# Designing a minibinder for a copper chaperone

The target is a copper chaperone from a Betaproteobacteria bacterium: MKTLVVAIEGMHCDGCAGTIQGLLAVEDGIKASTVSFKEGRARVLYDPAVIGESRIVAAIEKAGYKVVSAA

The starting binder: SRYEEVVEYYERQFEKLKRSGPSPEAVLEFKEKANRRFDRILDRMPEEDPDYERFFLKPSRLIRRIFRFFIRVARRERSD

All structures and changes in binding here come from computation, not experiment.

## The target's helix and strands

Problem: The starting design has no reliably modelled pose, so its I63 has no known partner. What does replacing I with T at position 63 do?

Solution: It is predicted to boost binding, and this design becomes the incumbent, the best so far. T63, on the binder's third helix, hydrogen-bonds to target Q21. Its hydroxyl, which isoleucine lacks, probably helps fix the pose.

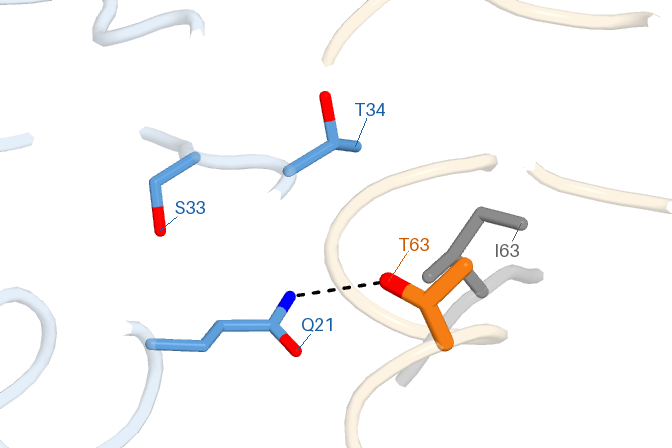
I to T at position 63 near target Q21, S33 and T34, with the old side chain gray, the new orange and the target blue. Dashes in these pictures mark polar contacts in a single prediction; some don't hold up in repeat predictions, and the text doesn't count them.

Problem: Binder F56 lies against target A32, S33, T34, R43 and L45, and binder F67 against target G15 and G18. What follows from F to V at position 56 with F to Y at position 67?

Solution: Predicted binding diminishes sharply, and the incumbent stays. No dependable pose remains. Valine probably covers too little of the strands, though the tyrosine may also contribute.

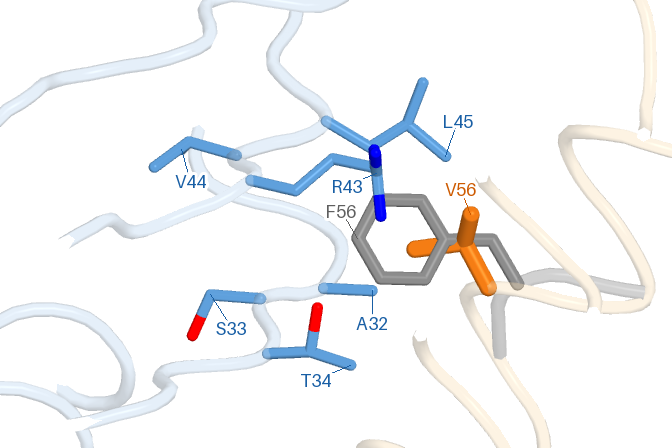
F to V at position 56, near target A32, T34, R43 and L45.

Problem: Binder D39 forms salt bridges with target R41 and R43, while binder E53 rests on target M1 and L45. How do D to T at position 39 and E to R at position 53 fare?

Solution: The pair is predicted to be very damaging and is dropped. The pose becomes uncertain. Threonine may suit its polar neighbours poorly, or arginine may be repelled by this positively charged face.

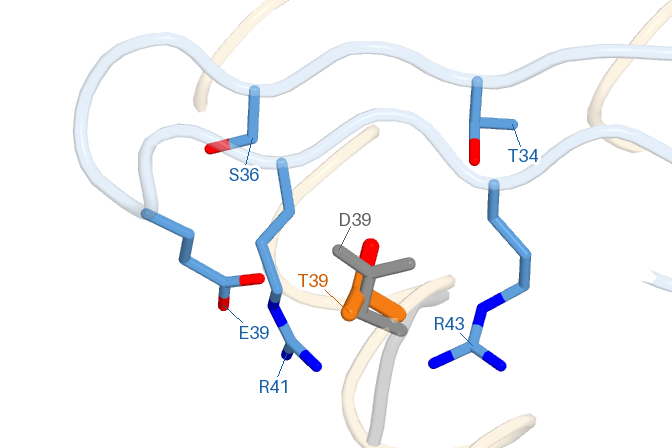
D to T at position 39, near target R41 and R43.

## Along the target's helix

Problem: Binder K31 grazes target A17, G18, Q21 and V35, close to the glycines under binder F67. What about K to M at position 31 with F to M at position 67?

Solution: This design is predicted to diminish binding and is set aside. It has no settled pose. Losing either the lysine's charge or the flat ring could be responsible.

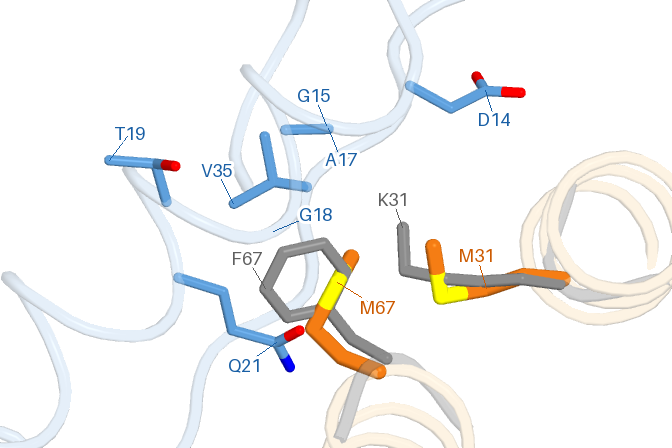
K to M at position 31 and F to M at position 67, overlaid on the earlier pose near target G15, G18 and Q21.

Problem: Binder D43 pairs with target R41 and R43, and binder F67 covers target G15 and G18. What comes of D to E at position 43 with F to Y at position 67?

Solution: The prediction is that they are damaging, so the incumbent holds. Again the placement is unreliable. Glutamate keeps the charge, so its extra length or tyrosine's hydroxyl may fit badly.

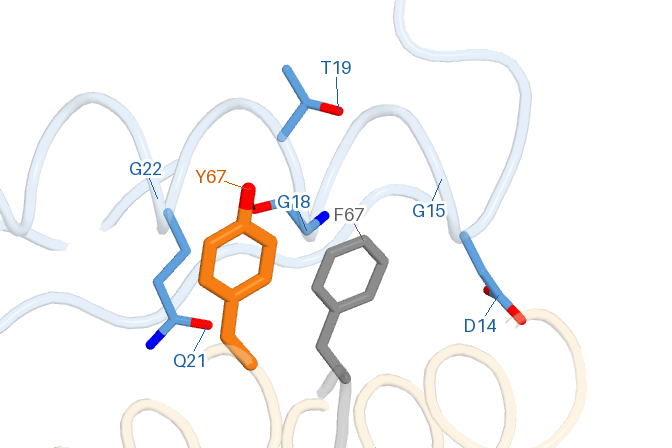
F to Y at position 67, near target G15 and G18.

Problem: Binder R64 leans on target Q21 and A25. What is the effect of R to L at position 64?

Solution: It is predicted to be tolerated, without displacing the incumbent. L64 still touches Q21, suggesting that this site needs no charge.

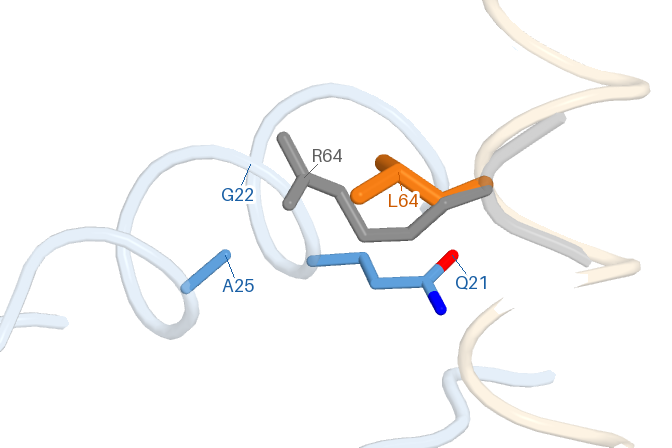
R to L at position 64, near target Q21 and A25.

## The strands and neighbouring loop

Problem: Binder Y52 touches target T3 and hydrogen-bonds to target R43, while binder E53 meets target M1 and L45. What do Y to H at position 52 and E to K at position 53 bring?

Solution: They are predicted to diminish binding greatly and are discarded. No clear pose emerges. Both designs with a positive residue at 53 suffer, hinting at repulsion, but each carries another replacement.

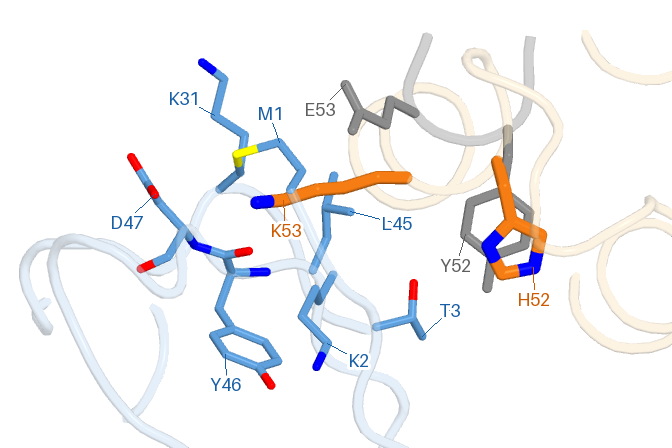
Y to H at position 52 and E to K at position 53, overlaid on the earlier pose near target M1, T3 and L45.

Problem: On the binder's second helix, N35 hydrogen-bonds to the backbone of target V35, and D39 pairs with target R41 and R43. How do N to T at position 35 and D to N at position 39 compare?

Solution: A large boost in binding is predicted, giving a new incumbent. T35 sits against target S36, while N39 hydrogen-bonds to target T34 and E39 and touches R41. Binder L28 and R36 also reach target G15 and E39, respectively. Asparagine can donate a hydrogen bond to E39, which aspartate would repel, though threonine may share the credit.

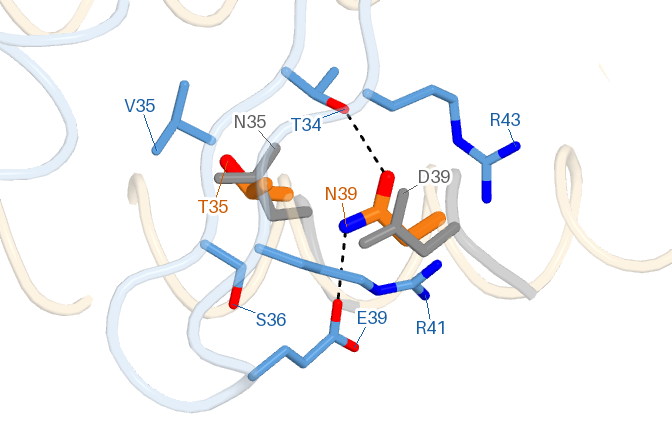
N to T at position 35 and D to N at position 39, near target T34, S36, E39 and R41.

Problem: Binder L57 rests against target K31. What happens with L to F at position 57?

Solution: It is predicted to be severely damaging, and leucine stays. F57 only brushes target K31 and A32. Binder E47 gains a hydrogen bond to target T3, but binder L28 and N39 lose target G15 and R41, respectively. The rigid ring may shift the whole binder.

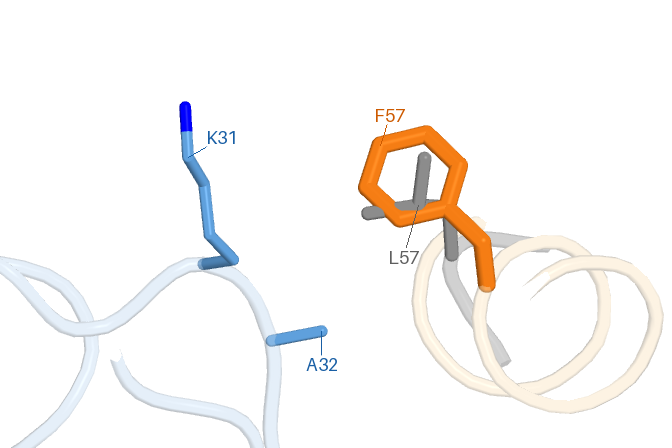
L to F at position 57, near target K31 and A32.

Problem: Binder E29 skims target D14, and binder N39 contacts target T34, E39 and R41. What results from E to R at position 29 with N to Y at position 39?

Solution: Predicted binding diminishes steeply, so neither is kept. The pose is no longer trustworthy. Tyrosine is probably too bulky for asparagine's polar niche, though arginine's part is unknown.

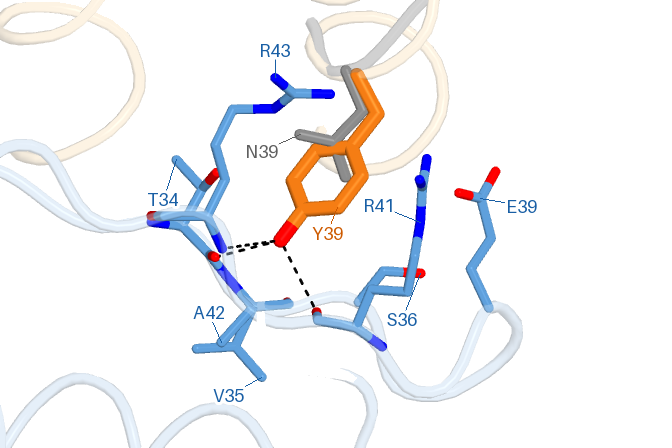
N to Y at position 39, near target T34, E39 and R41.

Problem: Binder E32 hydrogen-bonds to target S36 and the backbone of F37 and K38. Binder Y52 bonds to target R43, and binder S60 to the backbone of target S33, beside A32. What about E to I at position 32, Y to L at position 52 and S to H at position 60?

Solution: Together they are predicted to be highly damaging and are abandoned. No convincing pose survives. Isoleucine and leucine cannot make side-chain hydrogen bonds, and histidine may crowd the strand, so any could be at fault.

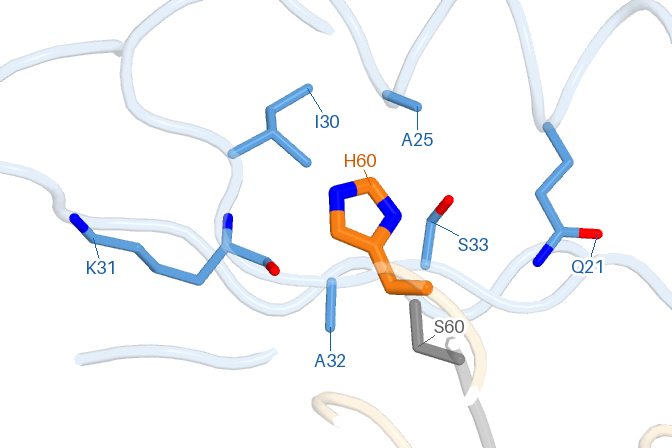
S to H at position 60, near target A32 and S33.

## The binder's helices

Problem: Binder S79 makes no lasting contact with the target. What does S to A at position 79 do?

Solution: Binding is predicted to be essentially unchanged, and the incumbent remains. A79 likewise has no steady partner, which probably explains this.

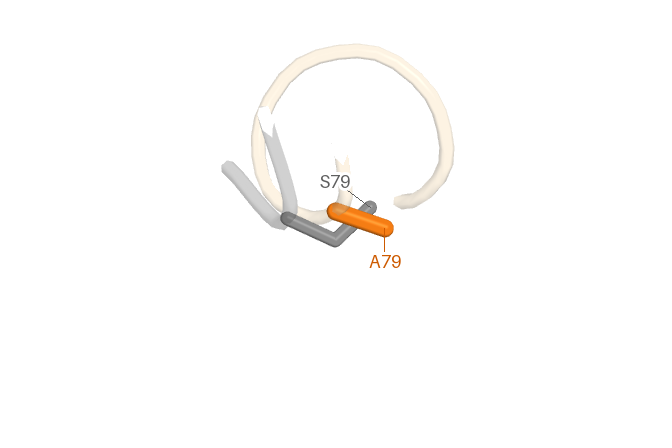
S to A at position 79, with no target residue close enough to draw.

Problem: Binder L57 meets target K31, and binder P59 just reaches target T34. How do L to M at position 57 and P to A at position 59 fare?

Solution: This design is predicted to be advantageous and becomes the incumbent. M57 lightly touches target K31, A32 and L45, while A59 has no steady partner. Binder F56 adds target V44, though binder Y52 loses its bond to target R43. Removing proline may regularize the helix, and flexible methionine may fit where phenylalanine did not.

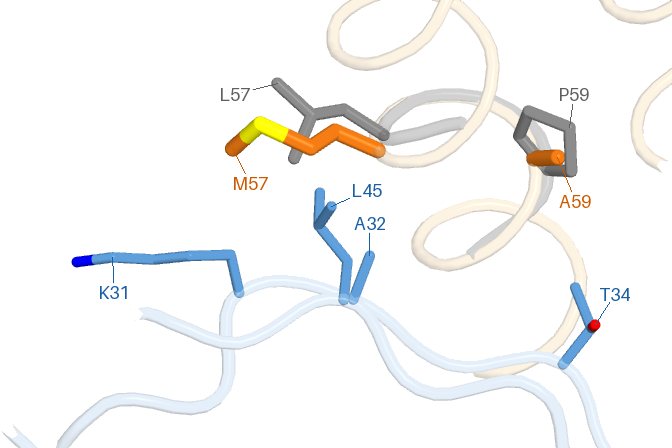
L to M at position 57 and P to A at position 59, near target K31, A32, T34 and L45.

Problem: Binder T35 lies on target S36, and binder L42 on target R43. What follows from T to N at position 35 with L to Y at position 42?

Solution: The pair is predicted to diminish binding substantially and is dropped. N35 only grazes target V35, while Y42 touches target T34 and R43. Binder N39 loses its bond to T34, and binder R36 leaves target E39. Either replacement may disturb this polar network.

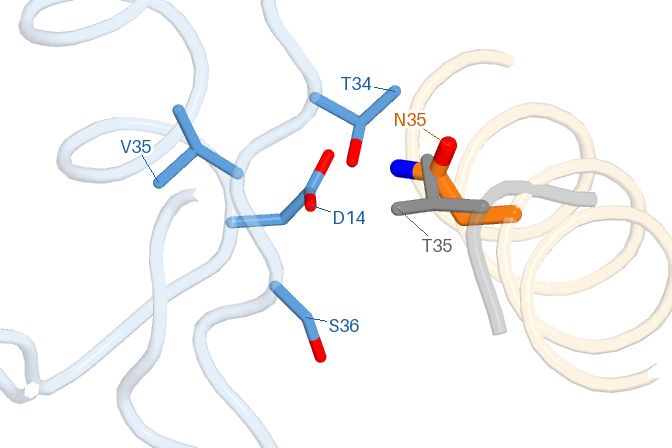
T to N at position 35, near target V35 and S36.

## Edges of the interface

Problem: Binder L28 touches target D14 and G15, binder E47 skims target T3 from a loop, and binder R64 meets target Q21 and A25. What comes of L to G at position 28, E to K at position 47 and R to L at position 64?

Solution: They are predicted to boost binding and are carried forward. G28 scarcely reaches D14, K47 settles on T3, and L64 keeps both partners. Binder F67 loses target G15, but binder K31 gains a salt bridge to D14 and a hydrogen bond to Q21. Glycine may make room for that lysine, although this design cannot separate the three effects.

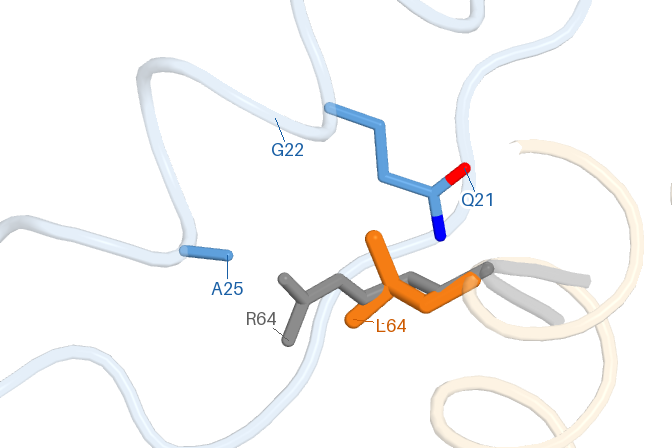
R to L at position 64, near target Q21 and A25.

Problem: Binder F67 now covers target G18 and T19. What is the effect of F to R at position 67?

Solution: The replacement is predicted to be tolerated, and the incumbent stands. R67 lies on G18 and hydrogen-bonds to its backbone, while binder M57 settles against target L45. These contacts may offset the lost ring.

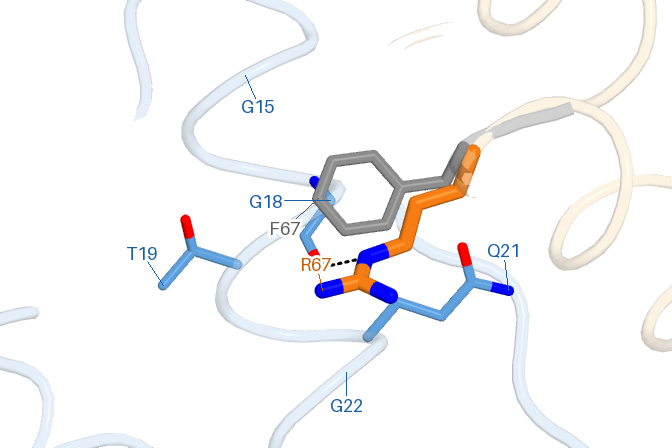
F to R at position 67, near target G18 and T19.

Problem: Binder K47 rests on target T3. What happens with K to Q at position 47?

Solution: No appreciable change in binding is predicted, so lysine stays. Q47 touches T3 only faintly, suggesting that this contact and the positive charge matter little.

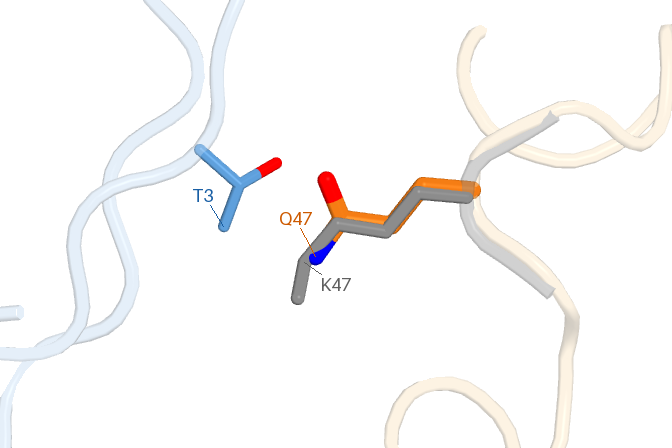
K to Q at position 47, near target T3.

Problem: Binder S23 has no steady partner, binder K31 bonds to target D14 and Q21, and binder N39 to target T34 and E39. What do S to T at position 23, K to V at position 31 and N to D at position 39 bring?

Solution: This combination is predicted to be damaging and is not kept. T23 stays free, and V31 only brushes D14. D39 keeps the T34 bond and pairs with target R43, but sits near negative E39. Contacts also shift at binder E32, R36, S60 and F67. That repulsion and the lost lysine bonds probably outweigh the new salt bridge.

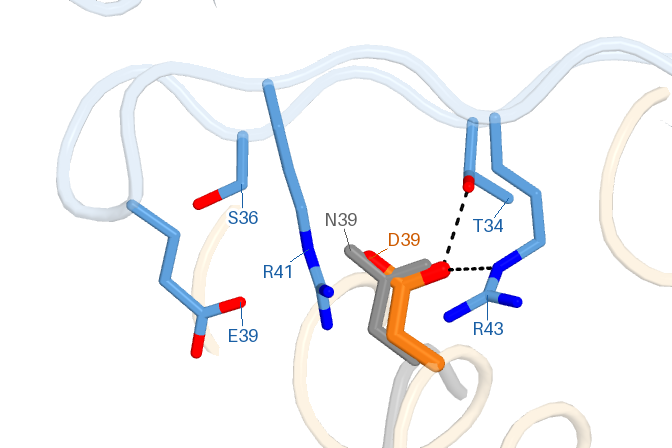
N to D at position 39, near target T34, E39 and R43.

## What the target wants

The best design overall, predicted to bind far better than the start, is: SRYEEVVEYYERQFEKLKRSGPSPEAVGEFKEKATRRFNRILDRMPKEDPDYERFFMKASRLTLRIFRFFIRVARRERSD

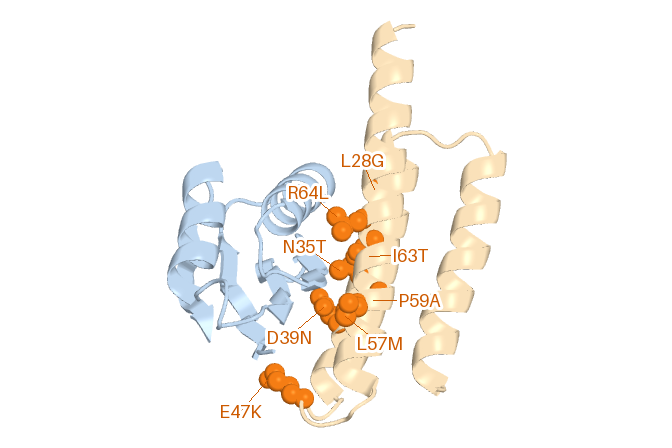
The final complex, with the target pale blue, the binder pale orange and side chains that differ from the start as orange spheres.

The predictions favor a polar second helix on the binder. Its K31 pairs with target D14, its E32 hydrogen-bonds to the target's S36 to K38 stretch, and its compact T35 rests on target S36. Neutral N39 on the binder links target T34 and E39, while acidic D43 pairs with target R41 and R43.

On the binder's third helix, they favor aromatic F56 across the target's strands, small S60 against them, and Y52 and E53 beside target T3 and L45. Binder T63 offers a hydroxyl to target Q21, while L64, F67 and F70 cover the target's helix. Positions 47, 64, 67 and 79 each accept an alternative.

The clearest thing to avoid is phenylalanine at binder position 57. On evidence from combined replacements only, the predictions also disfavor a small residue at 56, positive charge at 53, bulk at 39, 42 or 60, and nonpolar residues at 31 or 32.